Designing a minibinder against a DUF1398 protein

How can a small protein grip a surface where greasy and charged side chains lie side by side? This site on a DUF1398 domain-containing protein from Sordariales mixes alanines, prolines and phenylalanines with lysines and glutamates. A binder has to cover the nonpolar groups while leaving the charges either paired or exposed to water.

Target sequence: MQPTTSAAIRAIWEKVHSPKGFPFPSTVAALVELGVTRYRADYTANTVTAYLDATGETDVAPLTVKHEGTAGKQWSLSGLRAAIQAAQAGVGNYHDFSTAAVEAGVAEYTCFIAGKKVVYFGVLGESHTEWFPGAKKD

Starting binder, a helical design of 83 residues: DRRRENDDLLREILARAYRRAIDRYAERNPGDAAFLARPGDDFIDALVNDDDDAVDAYFSRRGGAPSDNLWELLYLALDLRPR

Backbone model:
């Protein structure tokens, strides 16, 4: 990966993880411009990984908001949905969201940009799919 | 310092990501065209500088939630990306 591309991706993470945060649609737009096709937050390893699937390149960066993992936490879909709803309403920052997600048993999630969804996983393989607004049409 | 350098980098990326989407949005929404076309860089600056009021004001004449307008720009940007 070009050093300038890695630096740009990490600048996005720094803004997203800052106390004010950054709007999710704008975050995705910036990542797409850099060729990122999906990204994964791992709350056990405390990393965020950007994937450029068209070239097979990756950038593994430390999460600037760190957690002690999910030991002793149980999967709570209602807790996760509440965290997502709060974030969508503009309540709190990424630290607040990630703390609530870990408390709800989320070990990791992957945002699939072209797939227009985020999939959250617990340590036993529990999962929840959250679609981008308007993406899941029936 | 590093935050200012990161913000400058983010501006450049967002300007590239949104330029064609903003132009297409303005073509499809002629009542908004002068507003969006004139302050394209001002809109990007508002996003990067955390100026929520300026971002909201950018879309205030459309109706609907400001977040819906950001999602529309995202979907336009995604449609403009080469496969």
């Amino acid at each position: 990966m070009q050093p300038t591309t890695s630096a740009a991706i990490r600048a996005i993470w720094e803004k997203v993880h800052s106390p004010k945060g950054f709007p999710f649609p704008s975050t995705v737009a910036a990542l797409v411009e850099l060729g990122v096709t999906r990204y994964r937050a791992d709350y056990t390893a405390n990393t965020v990984t950007a994937y450029l699937d068209a070239t097979g390149e990756t950038d593994v960066a430390p999460l600037t908001v760190k957690h002690e993992g999910t030991a002793g936490k149980q999967w709570s879909l209602s807790g996760l949905r509440a965290a997502i709803q709060a974030a969508q309403a503009g309540v709190g920052n990424y630290h607040d969201f990630s703390t609530a997600a870990v408390e709800a048993g989320v070990a990791e999630y992957t945002c699939f940009i072209a797939g227009k969804k985020v999939v959250y996983f617990g340590v036993l393989g529990e999962s929840h799919t959250e679609w981008f607004p308007g993406a899941k049409k029936d | 310092d590093r935050r200012r350098e990161n913000d400058d980098l983010l501006r450049e990326i967002l300007a590239r990501a949104y330029r064609r989407a903003i132009d297409r949005y303005a073509e499809r929404n002629p009542g908004d065209a002068a507003f969006l076309a004139r302050p394209g860089d001002d809109f990007i600056d508002a996003l990067v500088n955390d100026d929520d009021d300026a971002v909201d004001a950018y879309f205030s004449r459309r109706g609907g939630a400001p977040s819906d307008n950001l999602w529309e720009l995202l979907y336009l940007a995604l449609d403009l990306r080469p496969r």

All structures and binding effects described here are computed predictions, and none is measured. Each variant adds binder mutations to the working design, meaning the best one so far.

Leu10, in binder helix 1, rests against target Lys15 and Phe22. Is L10I predicted to enhance affinity, reduce it or be neutral? Neutral, so the starting design stays. Isoleucine keeps both contacts and adds target Ile12, suggesting that either aliphatic shape fits here.

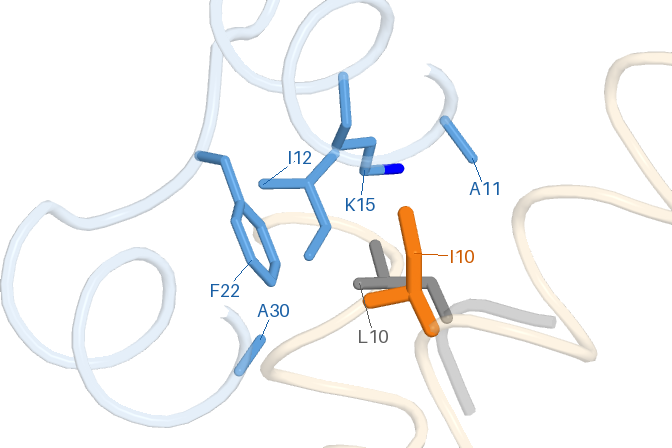
L10I near target Ile12, Lys15 and Phe22, with the old side chain in gray, the new one in orange and target residues in blue. Each close-up shows one of several predicted models, with close polar atoms joined by dashes; a bond that most other predictions lack is treated as absent in the text.

Leu80, in binder helix 4, has no steady contact with the target. Would passing over L80E mean missing a better binder? Yes, it is predicted to bind better, and it joins the working design. The glutamate forms a salt bridge with target Lys116, which probably puts an idle position to use.

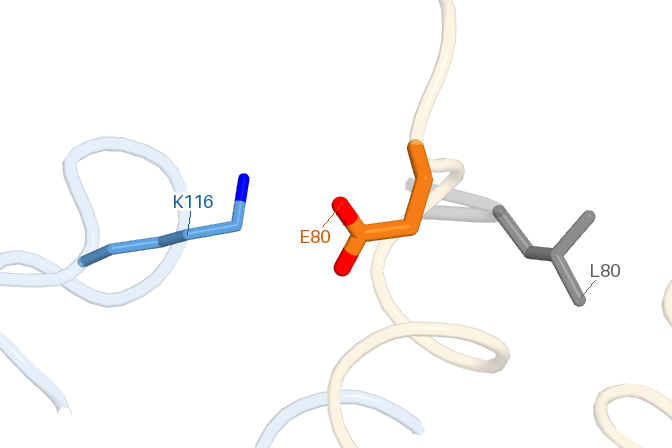
L80E beside target Lys116, with the old binder overlaid on the new pose.

Binder Tyr18, in helix 1, hydrogen-bonds to target Ser26, while binder Asp52, in helix 3, pairs with target Lys20. Does Y18Q+D52N leave binding intact? No, it impairs predicted binding and is set aside. Neither new amide holds a steady contact. Losing the hydrogen bond, the salt bridge or both could be responsible.

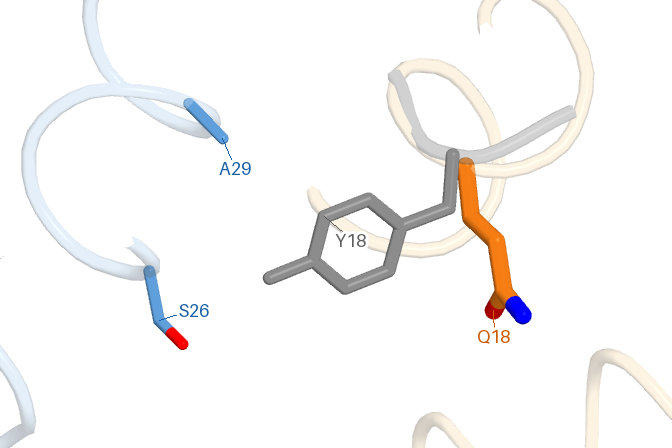
Y18Q with target Ser26 and Ala29.

Say we put L78F into binder helix 4, where the leucine touches target Val32. Gain, loss or no real change? A predicted loss, so leucine stays. The ring keeps that contact and also reaches target Ile113 and Lys116. These added contacts do not explain the decline.

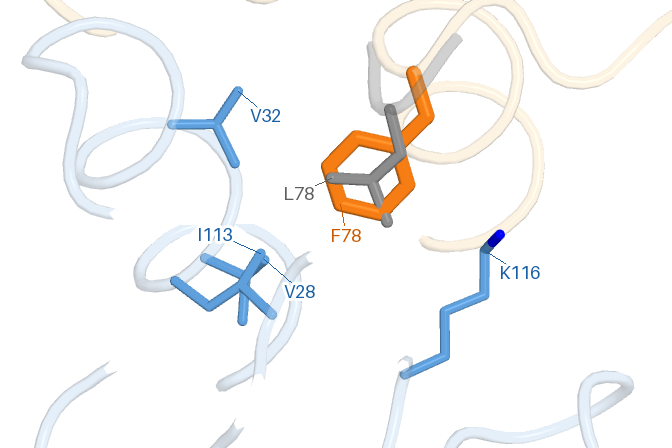
L78F among target Val28, Val32, Ile113 and Lys116.

In the working design, Arg20 of helix 1 forms a salt bridge with target Glu33, and Leu78 still meets target Val32. Does R20N+L78A weaken the interaction? Yes, the modelled interaction weakens, and neither mutation is kept. Asparagine only grazes target Glu33, and alanine has no lasting contact. Both side chains seem too short for their partners, though their effects cannot be separated.

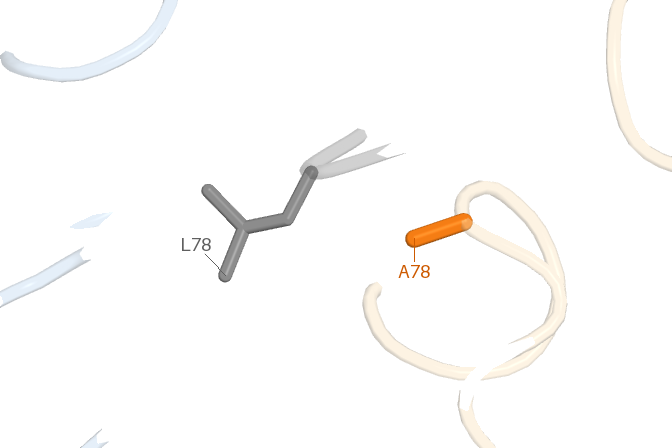
L78A with the old binder overlaid on the new pose and no target residue near enough to draw.

Tyr75, in binder helix 4, lies against target Lys116, Phe132 and Pro133 and hydrogen-bonds to that proline's backbone. Is Y75F affinity-enhancing, affinity-reducing or neutral? Affinity-reducing in the prediction, so tyrosine stays. Phenylalanine keeps the packing and extends it to target Gly134 and Ala135, but has no hydroxyl to donate a hydrogen bond. That bond appears to be worth more than the extra packing.

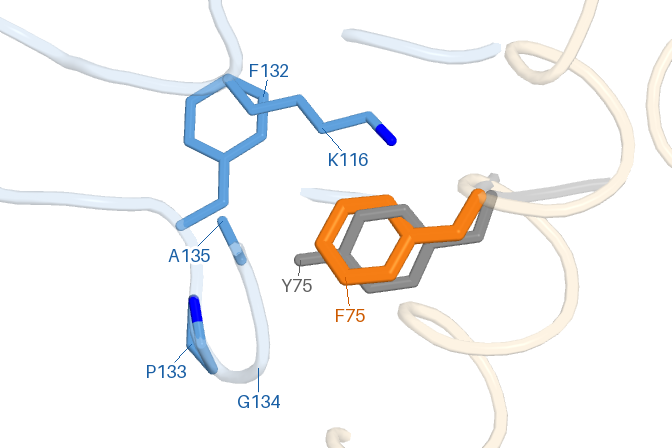
Y75F with target Lys116 and the stretch from Phe132 to Ala135.

Binder Leu10 sits against target Lys15 and Phe22. Would dropping L10Y mean missing a better binder? No, predicted binding declines sharply, and it is dropped. Tyrosine keeps both contacts and hydrogen-bonds to the lysine, but binder Leu14 loses touch with target Ala30. The larger, more polar side chain may disturb the neighboring packing.

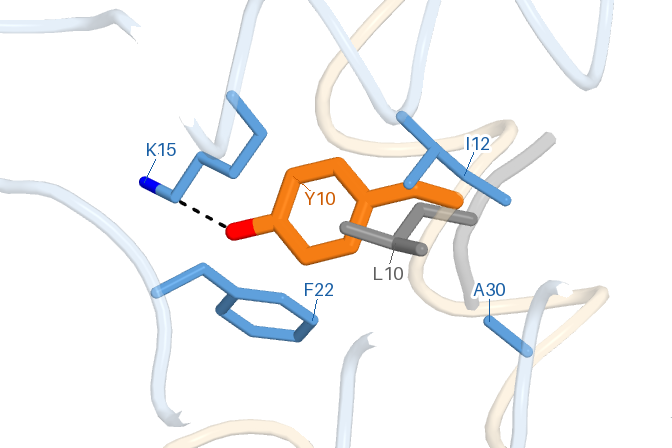
L10Y with target Ile12, Lys15, Phe22 and Ala30.

Asp50, in a binder loop, forms a salt bridge with target Lys15 and leans on target Lys20. Does D50N leave binding intact? Yes, and it improves predicted binding, so it joins L80E in the working design. Asparagine gives up the salt bridge, hydrogen-bonds to the backbone of target Lys20 and Gly21, and nestles against the glycine. Its amide can donate hydrogen bonds, unlike a carboxylate, which may suit this target loop. Elsewhere, binder Tyr18 loses its bond to target Ser26.

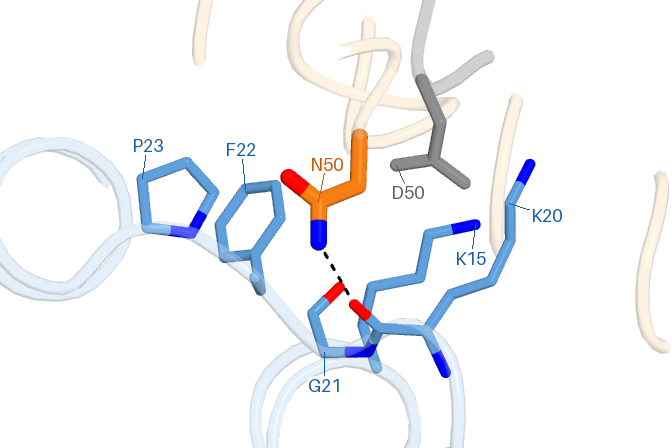
D50N with target Lys15 and the loop from Lys20 to Pro23.

Binder Leu47, in helix 2, only brushes target Phe22, Pro23 and Ser26, while binder Leu74, in helix 4, covers target Pro25, Val28 and Ala29. Say we introduce L47W+L74F: gain, loss or no real change? A large computed loss, and both leucines stay. Tryptophan touches and hydrogen-bonds to target Ser26, while phenylalanine trades target Pro25 for Ile113 and Phe132. Binder Leu14, Ala17 and Tyr18 all lose contacts, so the added bulk at either position may displace helix 1.

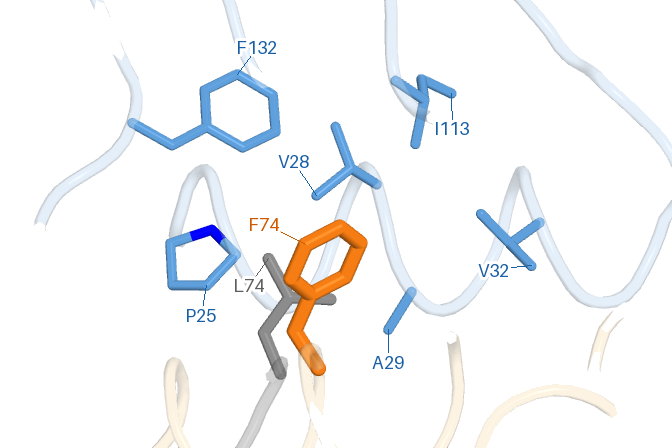
L74F among target Pro25, Val28, Ala29, Ile113 and Phe132.

In binder helix 1, Leu10 meets target Lys15 and Phe22, and Ala17 meets target Ala29 and Glu33. Does L10Y+A17I weaken the interaction? Yes, the predicted interaction is far weaker, and the pair is discarded. Tyrosine leaves target Phe22 and hydrogen-bonds to the backbone of target Ala11 and Ile12, while isoleucine keeps alanine's partners. L10Y is the likelier cause, given its earlier result, but A17I is untested alone.

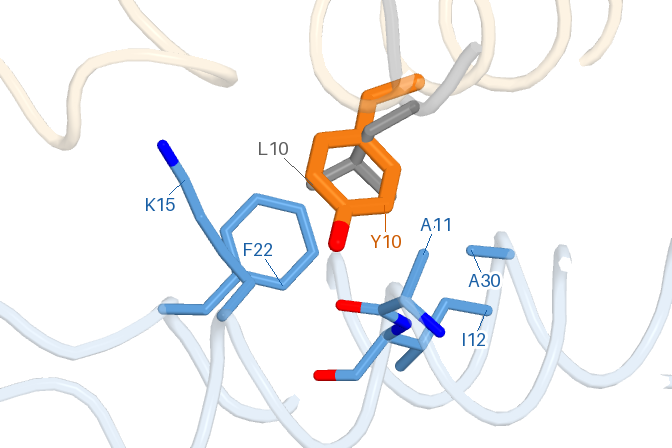
L10Y with target Ala11, Ile12, Lys15 and Phe22.

Binder Arg16, in helix 1, lies along target Glu33 and forms a salt bridge with it, while binder Leu78 touches target Val32. Does R16A+L78Y count as affinity-enhancing, affinity-reducing or neutral? Strongly affinity-reducing, as modelled, so it is not kept. Alanine hardly reaches the glutamate, and tyrosine finds no partner beyond the valine. The lost charge pair and an aromatic ring at position 78 may both contribute.

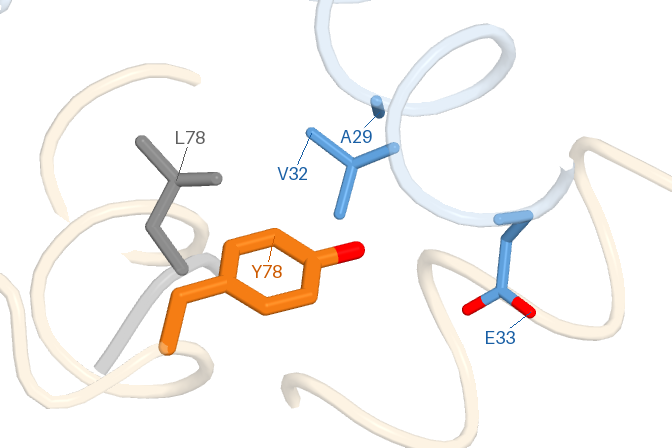
L78Y with target Ala29, Val32 and Glu33.

Binder Tyr18 now rests on target Ala29, and binder Asn49, in helix 2, just skims target Lys20. Would skipping Y18Q+N49D mean missing a better binder? No, expected binding declines, and the working design stands. The aspartate's backbone hydrogen-bonds to target Lys20, but glutamine finds no steady partner. Both variants containing Y18Q fare worse, which suggests that the ring matters, although neither isolates it.

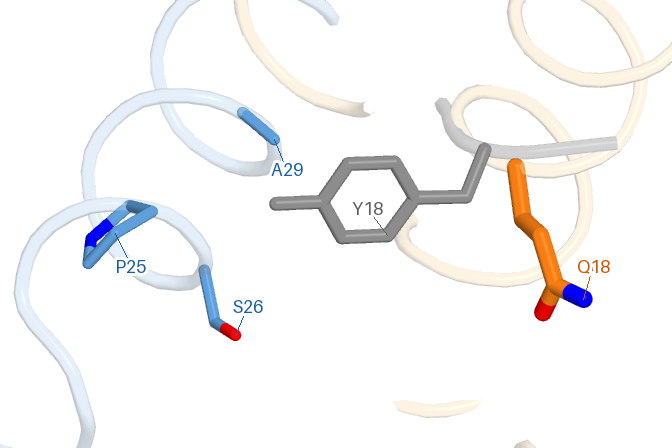
Y18Q with target Pro25, Ser26 and Ala29.

Binder Arg16 offers target Glu33 both packing and an opposite charge. Does R16K leave binding intact? No, it impairs computed binding, so arginine stays. Lysine keeps the packing but loses the salt bridge, while binder Arg20 picks one up with the same glutamate. Arginine's longer reach and broad charged tip probably matter at position 16.

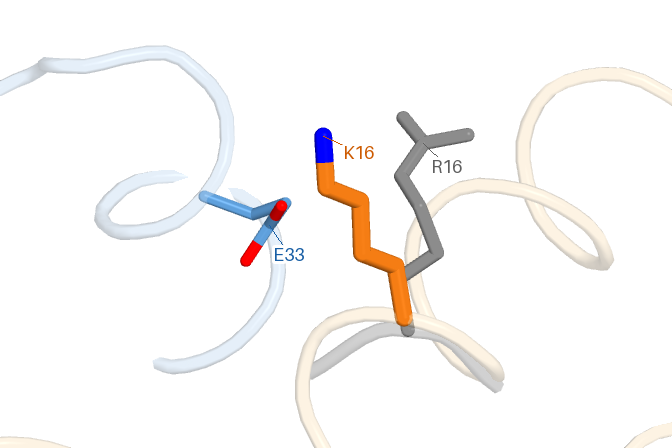
R16K beside target Glu33.

Binder Ile13, in helix 1, contacts target Ala30, Glu33 and Leu34, and binder Asn50 bonds to the backbone of target Lys20 and Gly21. Say we build in I13V+N50L: gain, loss or no real change? A predicted gain, and both enter the working design. Valine keeps the same partners, while leucine exchanges the hydrogen bonds for packing against target Lys20, Phe22 and Pro23. Covering that largely nonpolar patch is a plausible reason, but neither mutation can be credited alone.

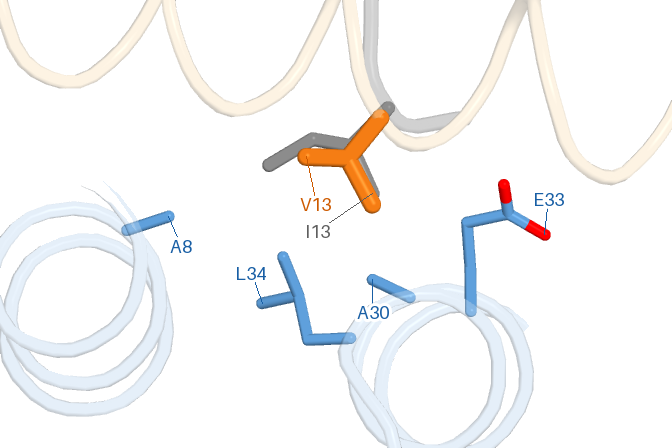
I13V with target Ala8, Ala30, Glu33 and Leu34.

In binder helix 1, Leu9 touches target Ala7, and Leu14 sits against target Phe22 and Ala30. Does L9V+L14F weaken the interaction? Yes, it greatly weakens the modelled interaction and is left out. Valine shifts to target Ala8 and phenylalanine adds target Ser26, while binder Leu10 loses target Phe22. The ring may crowd its neighbor, though L9V could share the blame.

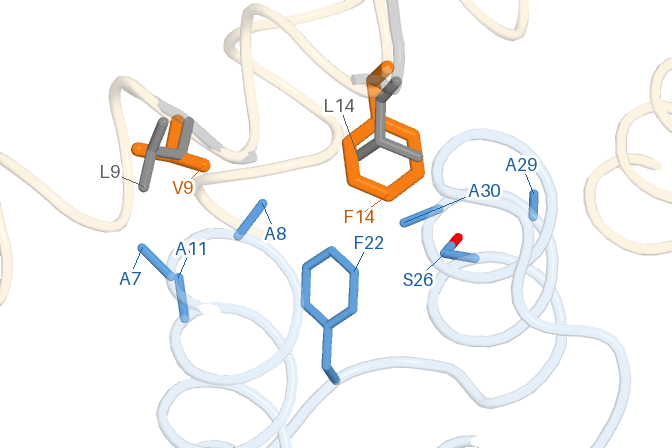
L9V+L14F with target Ala7, Ala8, Phe22, Ser26 and Ala30.

With binder Leu14 again contacting target Phe22 and Ala30, would L14A enhance affinity, reduce it or be neutral? It sharply reduces predicted affinity, so leucine stays. Alanine scarcely reaches target Phe22 and loses Ala30, probably leaving a gap in the nonpolar interface.

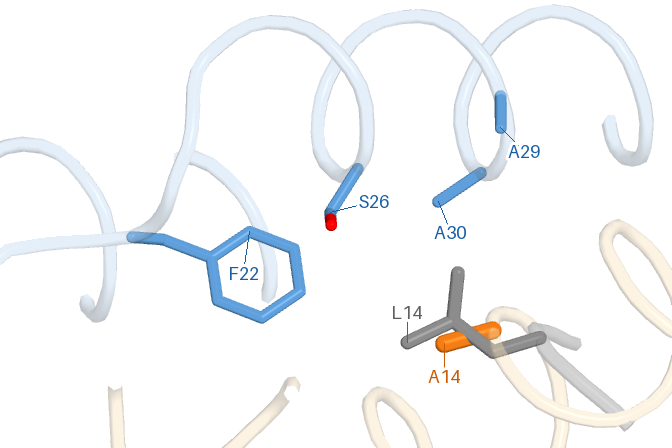
L14A with target Phe22, Ser26, Ala29 and Ala30.

The best design overall carries I13V+D50L+L80E, with position 50 reached by way of asparagine. It is predicted to bind far better than the start, and its interface is modelled with confidence.

Final sequence: DRRRENDDLLREVLARAYRRAIDRYAERNPGDAAFLARPGDDFIDALVNLDDDAVDAYFSRRGGAPSDNLWELLYLALDERPR

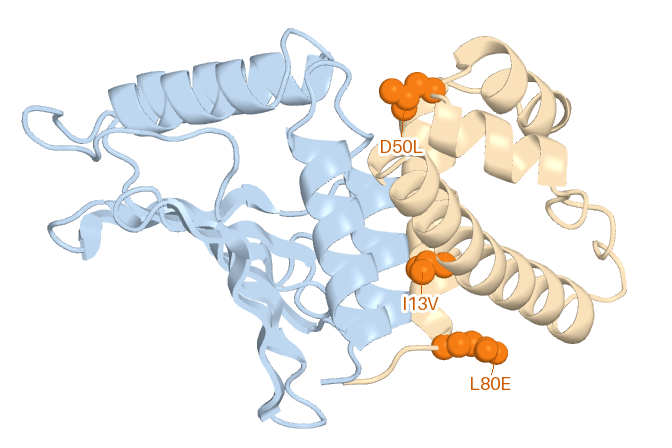
The final complex, with the target in pale blue, the binder in pale orange and side chains that differ from the start as orange spheres.

For this target, the predictions favor medium-sized aliphatic side chains along binder helix 1: leucine or isoleucine at 10 and leucine at 14 against target Phe22, with valine or isoleucine at 13. In helix 4, binder Leu70, Trp71, Leu74 and Leu78 cover the target's nonpolar residues between Pro23 and Val32, although positions 70 and 71 are untested. At binder position 50, neutral side chains are favored: asparagine over aspartate, and then leucine in combination with I13V.

The favored polar groups are arginine at 16 for target Glu33 and tyrosine at 75 for the backbone of target Pro133, with weaker evidence for keeping tyrosine at 18. Glutamate at 80 also helps, though its salt bridge to target Lys116 does not persist in the final model. The predictions argue against tyrosine at 10, alanine at 14 and phenylalanine at 78 and, from paired mutations only, against aromatic bulk at 14, 47 and 74. They favor side chains sized to their place, even where a larger one would touch more of the target.